# A helical minibinder against a bacterial GNAT family N-acetyltransferase

The surface that this binder covers on its target, a bacterial GNAT family N-acetyltransferase, consists mostly of β-strands and adjoining loops. Exposed aromatic rings lie among polar side chains, many of them lysines and arginines.

Target sequence: MNHRIVEISPEATIAIRHQVMWPDKPVDYVRLPNDEEGKHYGLFVDDEMVSVISLFITDKQAQFRKFATLQSYQGKGYGTLLLKEVIHVARNLSLDKLWCNARMDKAGYYAKFGMKLTDRTFLKGGIEYVIMEKAIN

Starting binder, 90 residues: MSEEERLQKKIRKLENLEDEFEDFFNAITESISIVEYLMKNFDLSKKEKKELEEREKELNEAWKTLFEFAKEVHKMKKMVEKLLKMVRKR

The binder's first helix runs from target Lys25 and Tyr29, across Phe122 and Trp99, to Gln61 and Lys97. Its second helix follows the target segment from Arg120 to Gly126. All structures and binding outcomes here are computed, and none has been measured. Each step is made on the incumbent, the best design so far, and compared with it.

## Step 1: F67Q

Binder Phe67, on the second helix, rests against target Thr121, Phe122 and Leu123. In terms of predicted binding, F67Q makes the binder superior to the incumbent, and it is carried forward.

Gln67 hydrogen-bonds to both the backbone and the side chain of target Thr121. This stretch of strand probably gains more from a polar partner than from a covering ring.

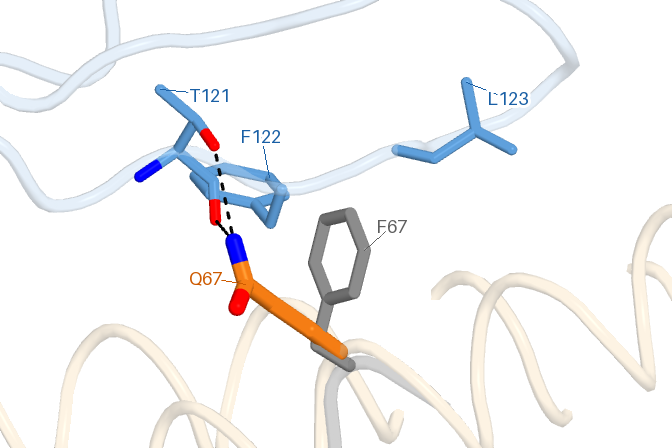
F67Q beside target Thr121, Phe122 and Leu123, with the old side chain gray, the new one orange and target residues blue. Dashes in these pictures mark polar contacts in a single prediction; a bond that most other predictions lack is treated as absent in the text.

## Step 2: E15D+D19N

On the first helix, Glu15 forms a salt bridge with target Lys25, while Asp19 contacts target Tyr29 and pairs with Lys124. Owing to E15D+D19N, the modelled complex strengthens, and both substitutions are kept.

Asp15 retains its salt bridge and settles against target Lys25 and Tyr29. Asn19 hydrogen-bonds to target Lys124 and the Tyr29 backbone, and binder Asp23 gains a salt bridge with target Arg65. A closer fit around Tyr29 may be responsible, though neither substitution is tested alone.

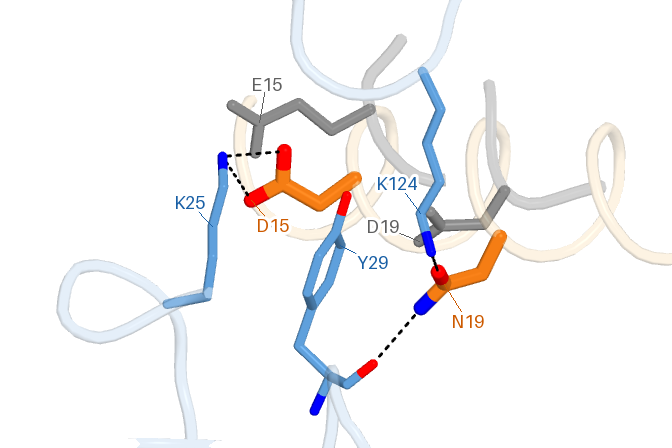
E15D+D19N with target Lys25, Tyr29 and Lys124.

## Step 3: R12M+W63N

Binder Arg12 touches target Pro26. Trp63, on the second helix, covers target Arg120, Thr121, Phe122 and Ile131 and hydrogen-bonds to the Thr121 backbone. The prediction for R12M+W63N is reduced binding, so the incumbent stands.

Met12 finds no steady partner. Asn63 preserves the hydrogen bond but packs only against target Arg120. Lost nonpolar contact at either position could explain the decline.

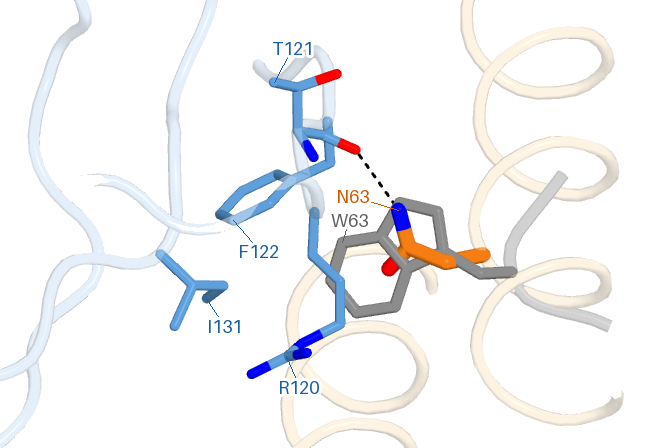
W63N with target Arg120, Thr121, Phe122 and Ile131.

## Step 4: N19H

Binder Asn19 links the backbone of target Tyr29 to target Lys124. With N19H present, the binder's hold is expected to loosen, and asparagine stays.

His19 makes both hydrogen bonds and also leans on Lys124, while binder Asp15 trades packing against target Lys25 for a hydrogen bond to Tyr29. These contacts do not clearly explain the loss.

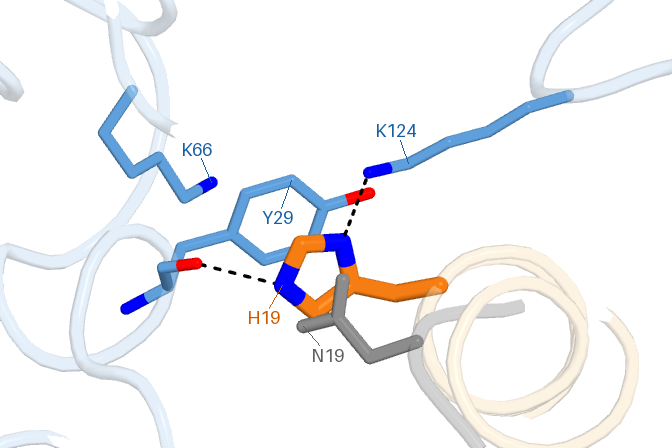
N19H with target Tyr29, Lys66 and Lys124.

## Step 5: E30R

Glu30, on the first helix, only grazes target Trp99. For this binder, E30R is predicted to be binding-neutral and is not retained.

Arg30 merely brushes target Gln63 and Trp99. Reversing the charge probably matters little because neither side chain is closely engaged.

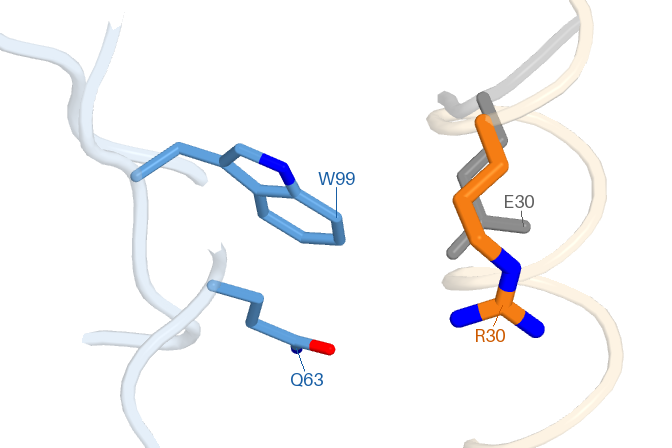
E30R with target Gln63 and Trp99.

## Step 6: D23L+E36D

First-helix residues Asp23 and Glu36 form salt bridges with target Arg65 and Lys97, respectively. In computed binding, D23L+E36D is on par with the incumbent, which remains.

Both bridges disappear, but Leu23 meets target Pro33, and binder Glu22 packs against Arg65. The new packing may offset the losses, or these ion pairs may be worth little.

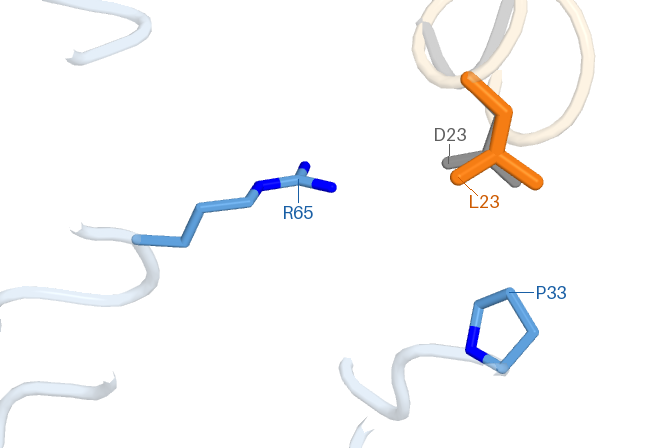
D23L with target Pro33 and Arg65.

## Step 7: I32Y

Ile32, on the first helix, lies against target Arg120. With I32Y, the complex is predicted to stay about as stable as before, and isoleucine remains.

Tyr32 lies against the same arginine, so the larger ring apparently fits without adding anything useful.

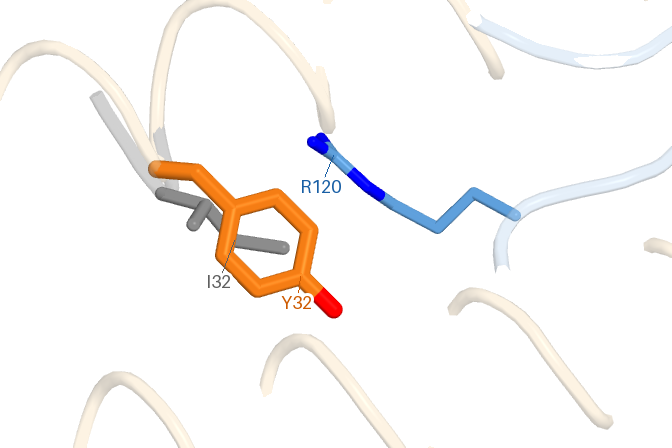
I32Y with target Arg120.

## Step 8: N26Y+I32L

Binder Asn26, central to the first helix's contact face, sits on target Trp99 and hydrogen-bonds to Asn101. Binder Ile32 touches target Arg120. The prediction for N26Y+I32L is sharply reduced binding, and the pair is dropped.

Tyr26 contacts target Gln63 and Trp99 but loses the Asn101 bond, and Leu32 scarcely reaches Arg120. A bulky ring in a polar site is a plausible cause, although the leucine may contribute.

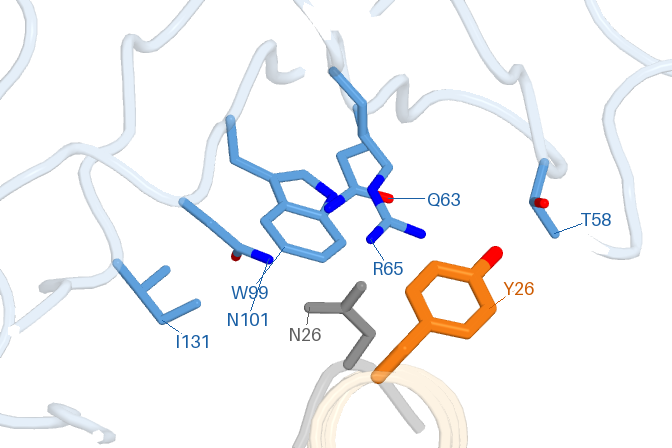
N26Y with target Gln63, Arg65, Trp99, Asn101 and their neighbors.

## Step 9: E36R

Binder Glu36 pairs with target Lys97. With E36R in place, the binder's grip is expected to stay much the same, so the incumbent is unchanged.

Arg36 gives up the salt bridge and approaches the like charge of target Arg120. Together with step 6, this suggests that the bridge contributes little.

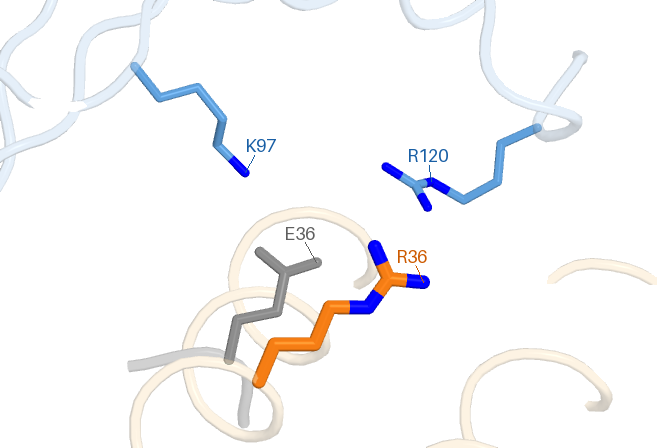
E36R with target Lys97 and Arg120.

## Step 10: E18R

Glu18, on the first helix, has only glancing contact with target Tyr29, Lys124 and Gly125. For this binder, E18R greatly hinders predicted binding and is discarded.

Arg18 packs against target Lys124 and Gly125 but brings positive charge close to Lys25. Binder Asp15 also loses its packing against target Lys25 and Tyr29. Repulsion probably unsettles this end of the interface, showing how a lightly touching position can still matter.

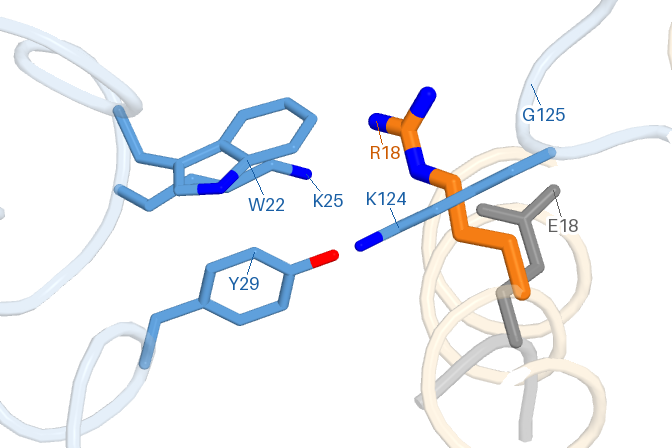
E18R with target Trp22, Lys25, Tyr29, Lys124 and Gly125.

## Step 11: N26F+H74D

Binder Asn26 engages target Trp99 and Asn101, and His74, on the second helix, rests on target Leu123. In predicted binding, N26F+H74D is far inferior to the incumbent and is set aside.

Asp74 still touches Leu123. Phe26, like the earlier tyrosine, meets target Gln63 and Trp99 without bonding to Asn101. The recurrence points toward position 26, though neither aromatic substitution is tested alone.

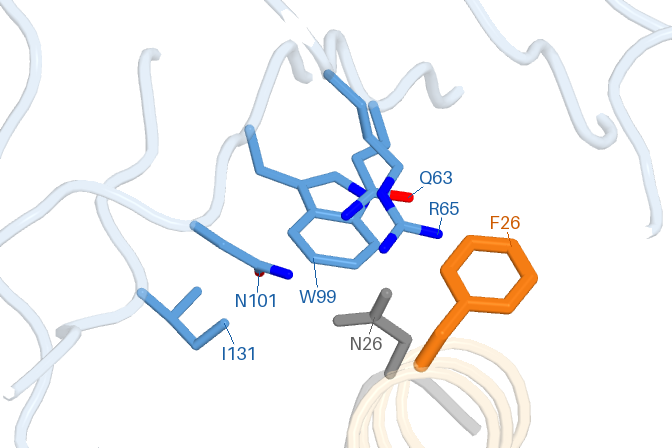
N26F with target Gln63, Arg65, Trp99, Asn101 and Ile131.

## Step 12: S33N+I34N

On the first helix, Ser33 hydrogen-bonds to target Gln61, while Ile34 has no lasting target contact. Owing to S33N+I34N, the complex is predicted to strengthen, and this design becomes the incumbent.

Asn33 packs against and hydrogen-bonds to target Gln61 and Lys97. Binder Asn34 and the backbone of binder Glu30 also bond to Gln61. Amides both donate and accept hydrogen bonds, and this network probably outweighs the loss of the bond from binder Asn19 to the target Tyr29 backbone.

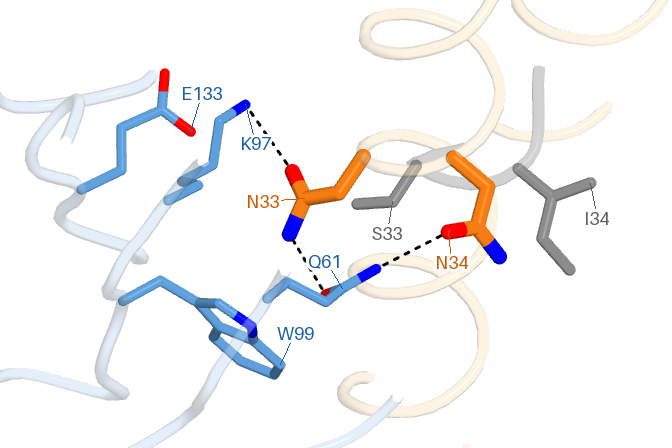
S33N+I34N with target Gln61, Lys97, Trp99 and Glu133.

## Step 13: T29N+E30Q

Binder Thr29 touches target Trp99 and hydrogen-bonds to Arg120, while binder Glu30 now engages target Gln61. The prediction for T29N+E30Q is essentially unchanged binding, and neither is kept.

Asn29 preserves threonine's contacts and adds target Ile131. Gln30 touches target Thr58 and bonds to Gln61, but binder Asn33 loses its own bond there. Gains and losses may cancel.

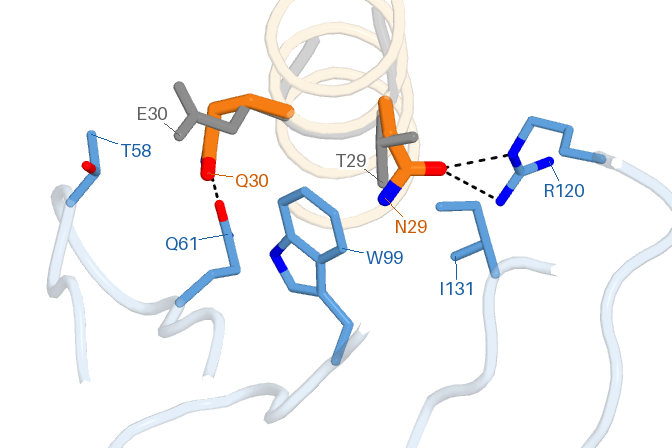
T29N+E30Q with target Thr58, Gln61, Trp99, Arg120 and Ile131.

## Step 14: E22P+N26D

Binder Glu22 forms salt bridges with target Arg65 and Lys124, hydrogen-bonds to Asn101 and rests on Phe122. Binder Asn26, over target Trp99, now bonds to both Gln63 and Asn101. With E22P+N26D present, the hold is expected to loosen greatly, so the incumbent stands.

Asp26 keeps asparagine's contacts, whereas Pro22 retains packing but loses the bridges and the hydrogen bond. Proline also tends to disrupt helices, making it the likelier cause, though the new charge at position 26 cannot be excluded.

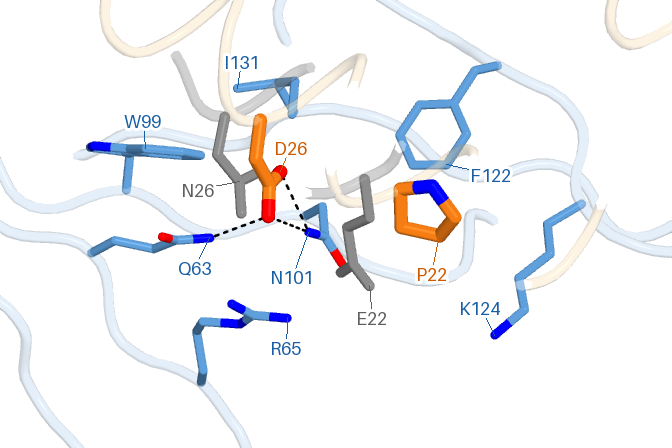
E22P+N26D with target Gln63, Arg65, Trp99, Asn101, Phe122 and Lys124.

## Step 15: D23E+W63F

In the incumbent, Asp23 only skims target Pro33 and Arg65, while Trp63 still covers target Arg120, Thr121, Phe122 and Ile131. For this binder, D23E+W63F is computed to be binding-neutral and is not adopted.

Glu23 reaches target Pro33 and forms a salt bridge with Arg65. Phe63 loses target Phe122 and the Thr121 backbone bond but keeps the remaining packing. A smaller ring may suffice, or the new bridge may conceal its cost.

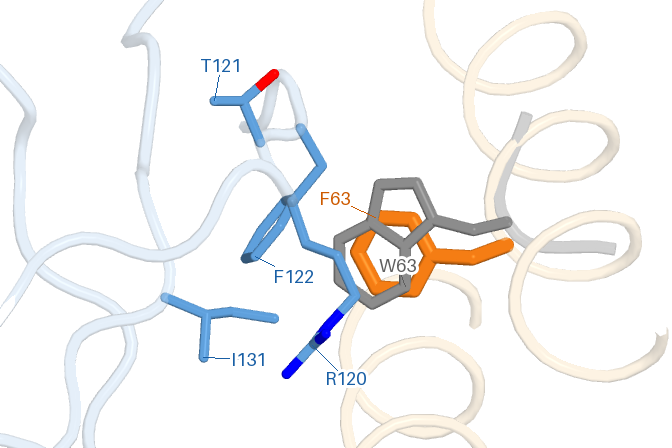
W63F with target Arg120, Thr121, Phe122 and Ile131.

## Step 16: E30D

Binder Glu30 lies against target Gln61 and bonds to it through its own backbone. In terms of predicted binding, E30D leaves the binder on par with the incumbent, and glutamate stays.

Asp30 only grazes target Trp99, and neither it nor binder Asn33 hydrogen-bonds to Gln61. The network there seems able to spare some of its bonds.

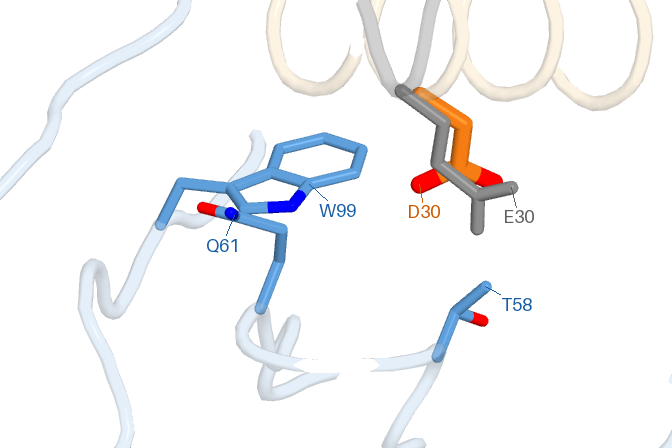
E30D with target Thr58, Gln61 and Trp99.

## The resulting design and what the target favors

The best design comes from step 12 and carries E15D+D19N+S33N+I34N+F67Q. It is predicted to bind far better than the starting binder, with a confidently modelled interface.

Final sequence: MSEEERLQKKIRKLDNLENEFEDFFNAITESINNVEYLMKNFDLSKKEKKELEEREKELNEAWKTLQEFAKEVHKMKKMVEKLLKMVRKR

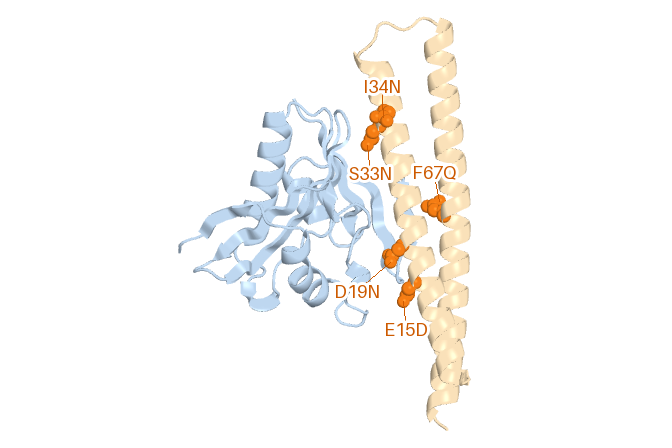
The final complex, with the target pale blue, the binder pale orange and side chains that differ from the start as orange spheres.

The predictions favor a polar core on the binder's first helix: glutamate at 22 between target Arg65 and Lys124, and a compact hydrogen-bonding asparagine at 26 beside target Trp99 and Asn101. On either side, they favor binder Asp15 with Asn19 near target Tyr29, and asparagines at 33 and 34 near target Gln61. On the second helix, they favor an aromatic ring at 63 and glutamine at 67 to bond with target Thr121.

Binder positions 23, 29, 30, 32 and 36 appear more permissive. The models disfavor arginine at 18 and histidine at 19. On the less direct evidence of paired substitutions, they also argue against proline at 22, aromatic rings at 26 and a small polar side chain at 63.